An exposed β-strand edge asks a binder to satisfy a row of backbone hydrogen-bonding groups while fitting the mixed polar and greasy side chains around it. The edge here belongs to the TATA-box-binding protein of a DPANN-group archaeon. Every structure and effect described comes from computational prediction, not measurement.

Target sequence: MAETTPSTKSKSEYKIQNIVATTSLGKPVPLVKLARTQPNTEYNPKTFPGLVLRIKEPKSAVLVFSSGNLVCTGTKSVAQVKKVIEEVIKQLRKINVNVTITPKITVQNIVASGTIDLKLNLNFLALEMENTE

Starting 65-residue minibinder: EILIQITRDKDGEAYAYIYLDGLYHKFGDAAAFYRFLKYLREKYKDDEEAVSLVDAFLDLAELLQ

The predicted pose of the binder on its target:
Amino acid sequence: MAETTPSTKSKSEYKIQNIVATTSLGKPVPLVKLARTQPNTEYNPKTFPGLVLRIKEPKSAVLVFSSGNLVCTGTKSVAQVKKVIEEVIKQLRKINVNVTITPKITVQNIVASGTIDLKLNLNFLALEMENTE
Amino acid sequence: EILIQITRDKDGEAYAYIYLDGLYHKFGDAAAFYRFLKYLREKYKDDEEAVSLVDAFLDLAELLQ
């Protein structure tokens, strides 16, 4: 490796815009009961089989399916995803649905952005895209 | 501004898209995406902000591995 000295005080100018993650609670969820008892929900099974549960802190939306599968959206870190899932489990306890496992979180999608003054070599990018057309 | 989206396909393999010049650019596989990032890192190696951004994107891609 060349003796180039990379900066030890790198300043990253990037922002995670959204993380989508999924998990399974390992048991069914009674969506009608959840919708009836929790005010922050939207459930219209004729148009979409999942219940939308909105959480204010961290700000997020969770798709809750009767199978116990969850889709967590709107978060900006894995730590936030964990907090949101814990809040969902807490709300399920209020309706006597006790989740006894620690759900495993799978990150499905990350959107991130950065601002940089660069002139990209589109010839190089086009070469890589030939493998995808 | 550069936007990057890293997502899984049906087989669980990670793909990446980059939003540039008003269009998304899809890489054929993860290897192509990593080659692009390494190319940017070398081309802009004297630009600390560019290197820092590329390294951050490399770290994010590892979250899906």

The binder's first strand pairs with target residues Q108 to G114, while its second helix lays leucines against target Y14, I16, I110 and I116. Each mutant is made from, and compared with, the parent sequence, meaning the best design so far.

E48D shortens a glutamate in the binder's second helix that has no lasting contact with the target. Swapped into the parent sequence, it is not predicted to alter binding, and E48 stays. The aspartate also finds no steady partner, which probably explains the indifference.

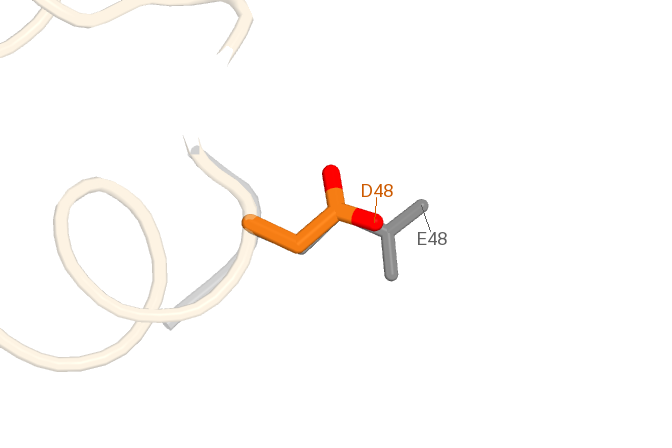
E48D, with the old binder overlaid on the new pose, the old side chain gray and the new one orange; target residues, otherwise blue, are too distant to appear. The close-ups each come from a single predicted structure, whose polar contacts are dashed; only those that persist from model to model count as bonds in the text.

K26R replaces a third-strand lysine that only grazes target T132. The modelled binder is neither tighter nor looser than the parent sequence, so K26 remains. Arginine forms a salt bridge with target E133, but competition from water may leave that pairing worth little.

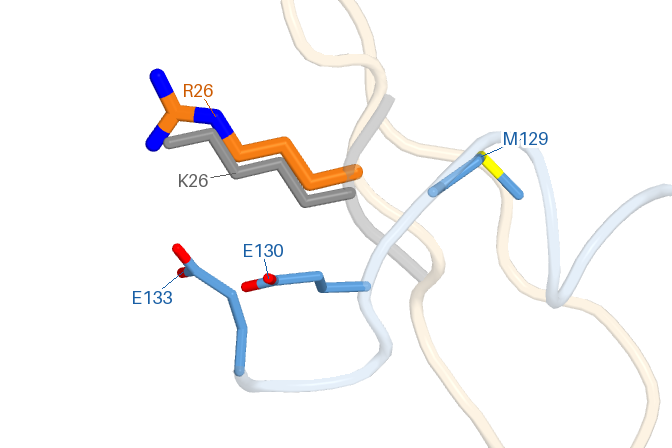
K26R beside target M129, E130 and E133.

I6T changes a first-strand isoleucine whose backbone hydrogen-bonds to that of target I110. Introducing it is expected to lower binding, and it is dropped. The mutant cannot be placed reliably on the target, so its contacts offer no explanation.

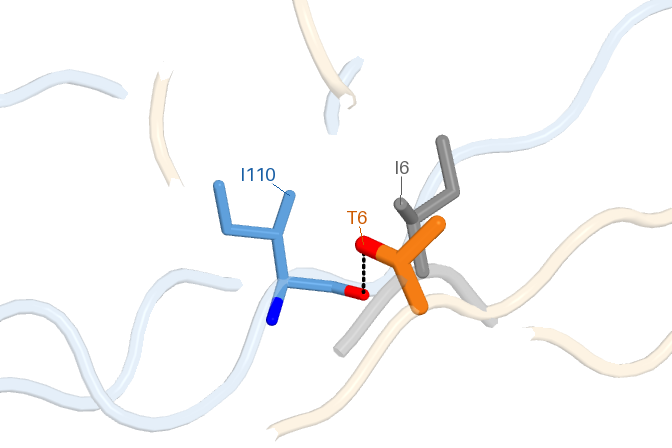
I6T with target I110.

L60T puts a small polar residue in place of a second-helix leucine that rests against target Y14, I16 and I110. In summary, the prediction is a large improvement, and this mutant becomes the parent sequence. Threonine hydrogen-bonds to Y14 and still touches I110, while binder E1, I2 and F57 gain contacts with target T115, L120 and Y14, respectively. A smaller, β-branched side chain may let the helix settle more comfortably.

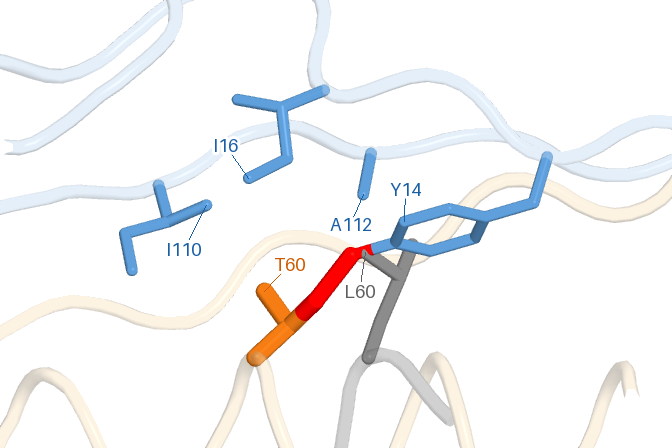
L60T among target Y14, I16, I110 and A112.

L53V trims another leucine on that helix, one lying against target Y14, G114 and I116. Applied to the parent sequence, it disfavors predicted binding and is discarded. Valine trades Y14 for target S12 and the binder shifts, with several contacts rearranging and binder I4 no longer nestling against target A112. Leucine's reach probably helps set the docking position.

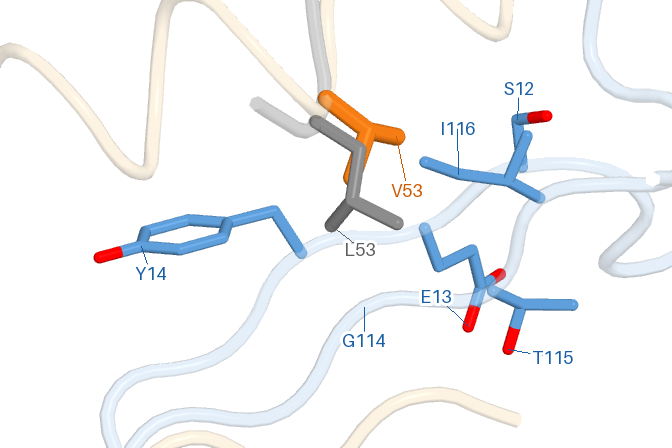
L53V near target S12, Y14, G114 and I116.

Q5I removes the amide of a first-strand glutamine that leans on target V111. The model output is impaired binding, so Q5 is retained. Isoleucine still touches V111, while binder L3 gains target S113 and binder I2 loses target L120. These small changes do not clearly account for the result.

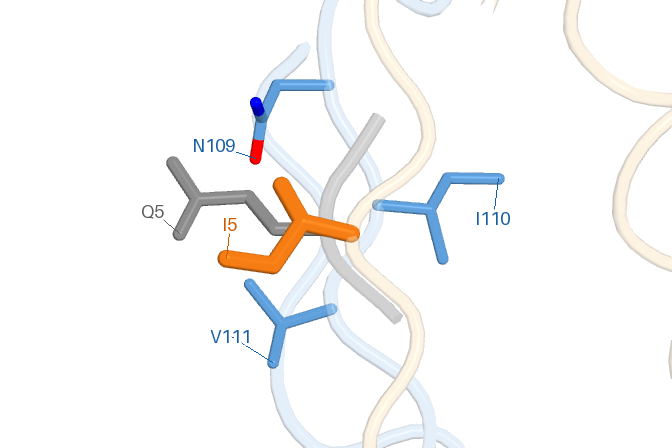
Q5I opposite target N109, I110 and V111.

L3T gives a hydroxyl to a first-strand position where leucine also contacts target V111. Swapped into the parent sequence, it boosts computed binding and is carried forward with L60T. Threonine hydrogen-bonds to target S113, although binder I2 loses touch with target L120. A strand-favoring residue with a polar tip plausibly suits the serine across from it.

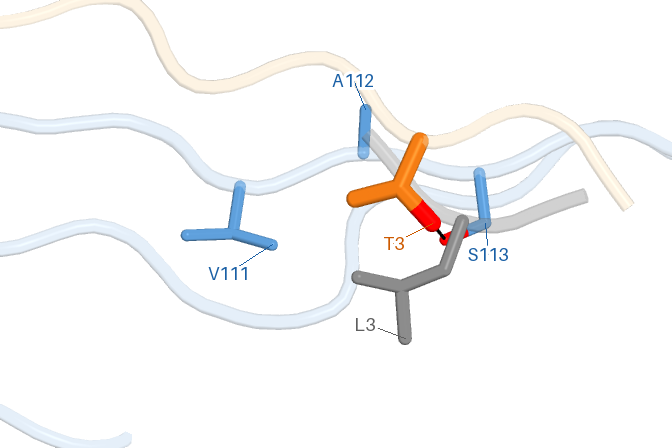
L3T opposite target V111, A112 and S113.

Y24W enlarges a third-strand aromatic residue with no persistent target contact. The mutant is predicted to be a far looser binder and is rejected. Tryptophan has no steady partner either, and the only gain is a hydrogen bond from binder E1 to target S113. The interface does not explain the loss; the larger ring may disturb the binder's own fold.

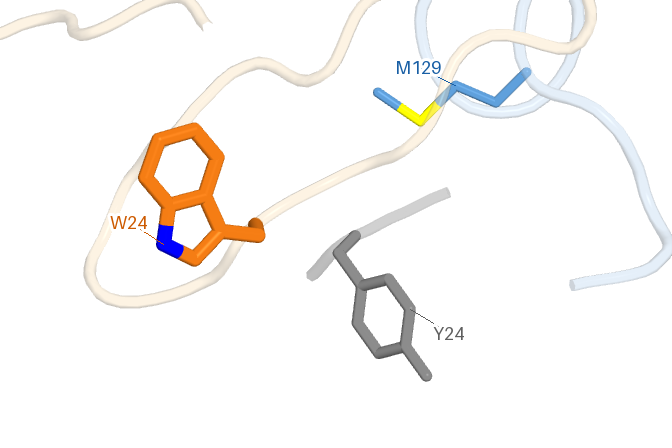
Y24W with target M129.

T3V substitutes a methyl group for the binder hydroxyl that bonds to target S113. Introducing it lowers modelled binding, so T3 stays. Valine merely brushes target V111, A112 and S113, and binder E1 loses S113, although binder H25 and E49 pick up target M129 and K11. Since valine and threonine are nearly the same shape, the hydroxyl appears to be what matters here.

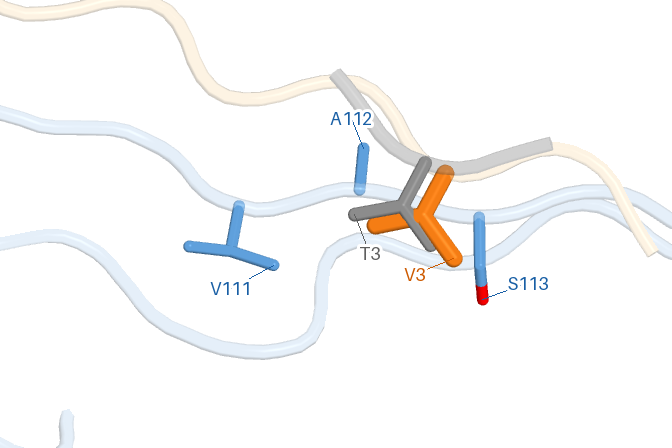
T3V facing target V111, A112 and S113.

I2M places a flexible side chain where the binder's backbone pairs with target G114. The computed result is a setback, and the mutation is not kept. The backbone pairing survives, but the hydrogen bond to target S113 passes from binder T3 to E1. Isoleucine's β-branching may help hold this end of the strand in position.

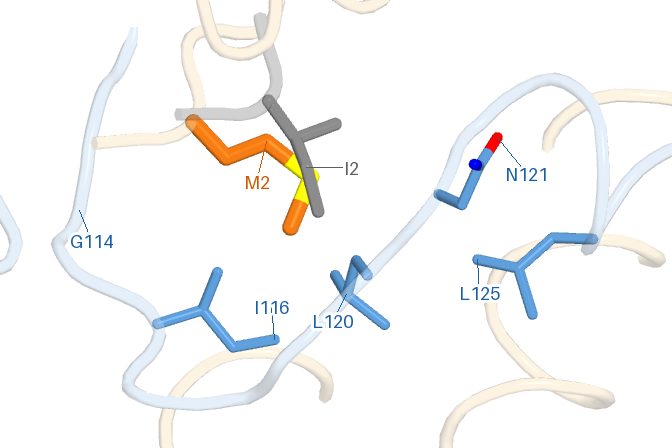
I2M near target G114, I116, L120 and L125.

L64M alters a leucine at the end of the second helix that touches target V107 and I110. Applied to the parent sequence, it is predicted to favor binding and joins L3T+L60T. Methionine keeps both contacts and adds target Q108, perhaps because its longer, pliable chain follows the surface better. Farther away, binder H25 hydrogen-bonds to target N123 and binder F36 meets target L122 and A126, while binder T7 loses its packing against target N109.

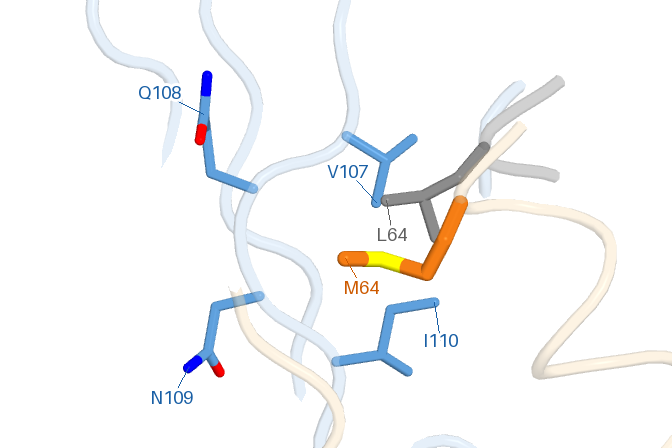
L64M along target V107, Q108, N109 and I110.

Y44L removes a first-helix ring that sits against target L118 and L120. The model reports essentially unaltered binding, and Y44 remains. Leucine holds only L118, while binder F57 gains target S113, suggesting that a smaller hydrophobic residue is enough here.

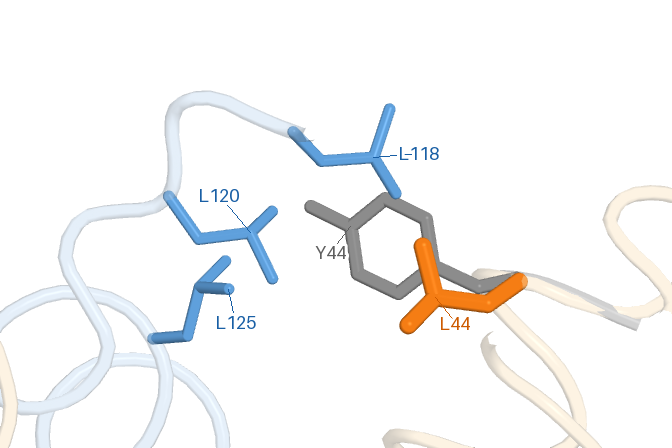
Y44L beside target L118, L120 and L125.

I2W brings a bulky indole to the binder position paired with target G114. Swapped into the parent sequence, it impairs predicted binding and is set aside. Tryptophan preserves the pairing and reaches target I116 and L120, but binder T3 and H25 lose their hydrogen bonds to target S113 and N123. Accommodating the ring seems to cost more than its contacts return.

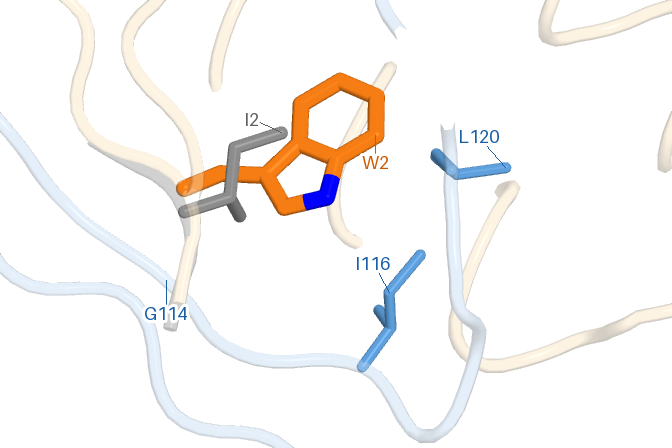
I2W with target G114, I116 and L120.

T60V takes the hydroxyl from the binder threonine that hydrogen-bonds to target Y14 and touches I16 and I110. The expected result is a binder neither tighter nor looser, so T60 stays. Valine contacts target I16, I110 and A112. Binder L53 and F57 let go of Y14, while binder E49 gains target I116 and a hydrogen bond to the backbone of target D117. Compact shape thus seems more important than the hydroxyl, though the new contacts may be compensating.

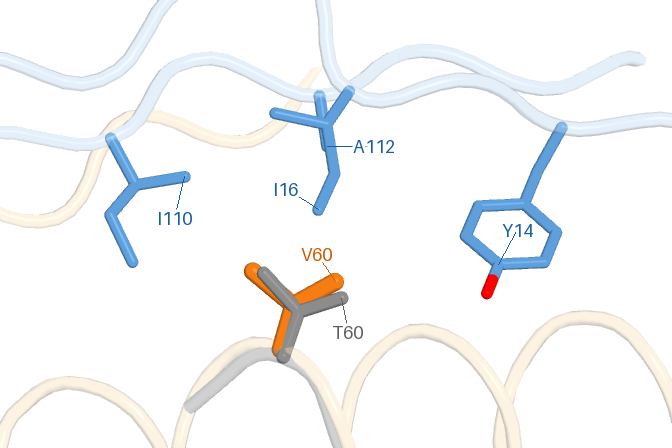
T60V among target Y14, I16, I110 and A112.

L63D puts a charge where a second-helix leucine covers target I110. Introducing it is predicted to lower binding, and L63 is kept. Aspartate contacts target V78 instead, binder H25 loses its bond to target N123, and binder F36 parts from target L122 and A126. A carboxylate is probably costly to desolvate among these nonpolar side chains.

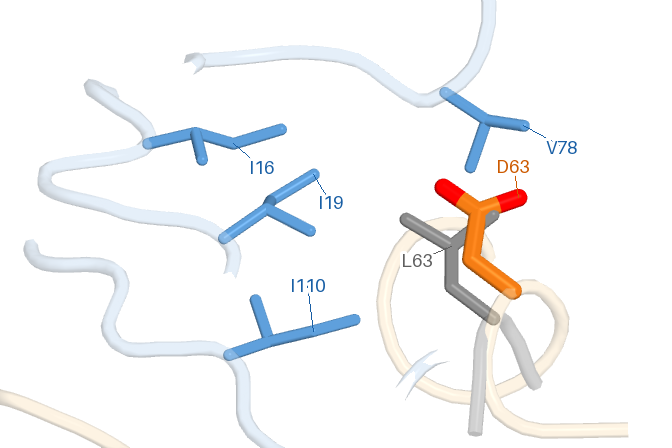
L63D near target I16, I19, V78 and I110.

I2Y installs a phenol ring in place of the binder isoleucine that shares backbone hydrogen bonding with target G114. The prediction amounts to a large setback, and I2 is retained. Tyrosine keeps the pairing and spreads over target Y14 and S113 through I116. However, binder E1 loses its contact with S113, T3 its hydrogen bond there, and L20 its contact with target L120. As with methionine and tryptophan, the larger side chain appears to unsettle its neighbors.

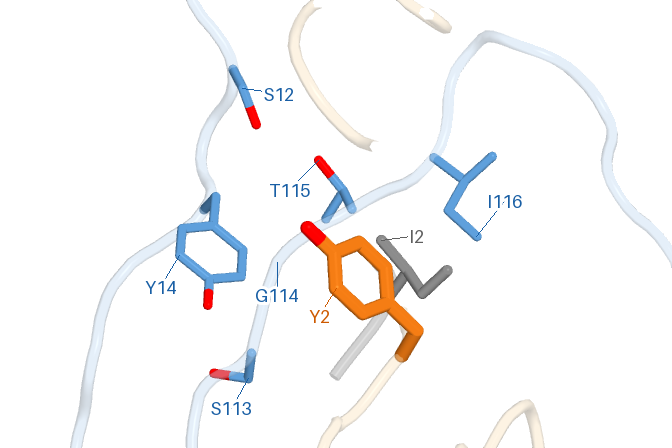
I2Y beside target S12, Y14 and S113 through I116.

L40N exchanges a first-helix leucine, which only skims target L125, for a polar amide. Applied to the parent sequence, it disfavors modelled binding and is not adopted. Asparagine skims L125 too, but binder H25 loses target N123 and A126, and binder F36 also loses A126. The leucine may support the binder core that presents these residues.

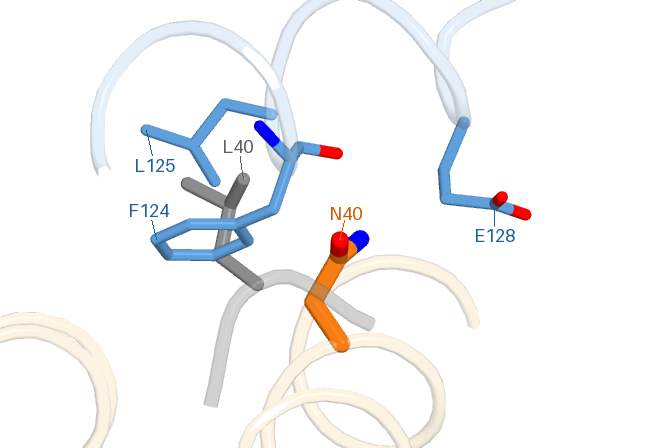
L40N near target F124, L125 and E128.

The best design overall is L3T+L60T+L64M, with a confidently modelled interface and far better predicted binding than the starting design.

Final sequence: EITIQITRDKDGEAYAYIYLDGLYHKFGDAAAFYRFLKYLREKYKDDEEAVSLVDAFLDTAELMQ

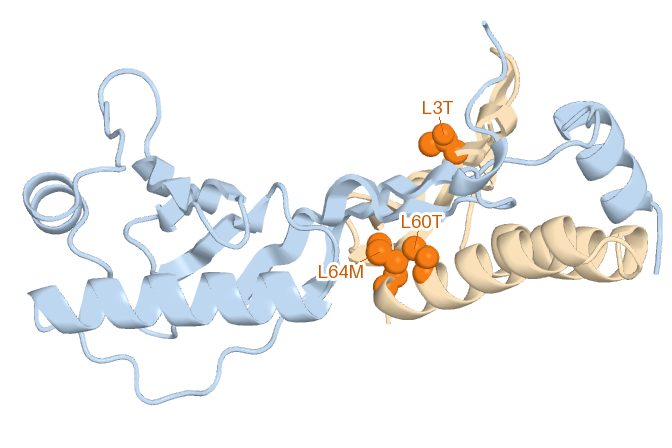
The final complex, with the target pale blue, the binder pale orange and the side chains changed by L3T+L60T+L64M as orange spheres.

The predictions favor a binder whose I2, I4, I6 and R8 pair through their backbones with target G114, A112, I110 and Q108. Along that binder strand, they prefer isoleucine at positions 2 and 6, glutamine over isoleucine at 5, and a hydroxyl at 3 to meet target S113. The second helix does best with leucine at 53 and 63, compact threonine or valine at 60, and methionine at 64. Binder H25, F36, Y39 and K43 engage the target helix spanning L122 to M129, probably supported by binder L40, while position 44 accepts tyrosine or leucine.

The changes to avoid, according to the predictions, are larger side chains at binder position 2 even when they add contacts, tryptophan at 24, shortening at 53, and polar or charged replacements at 6, 40 and 63.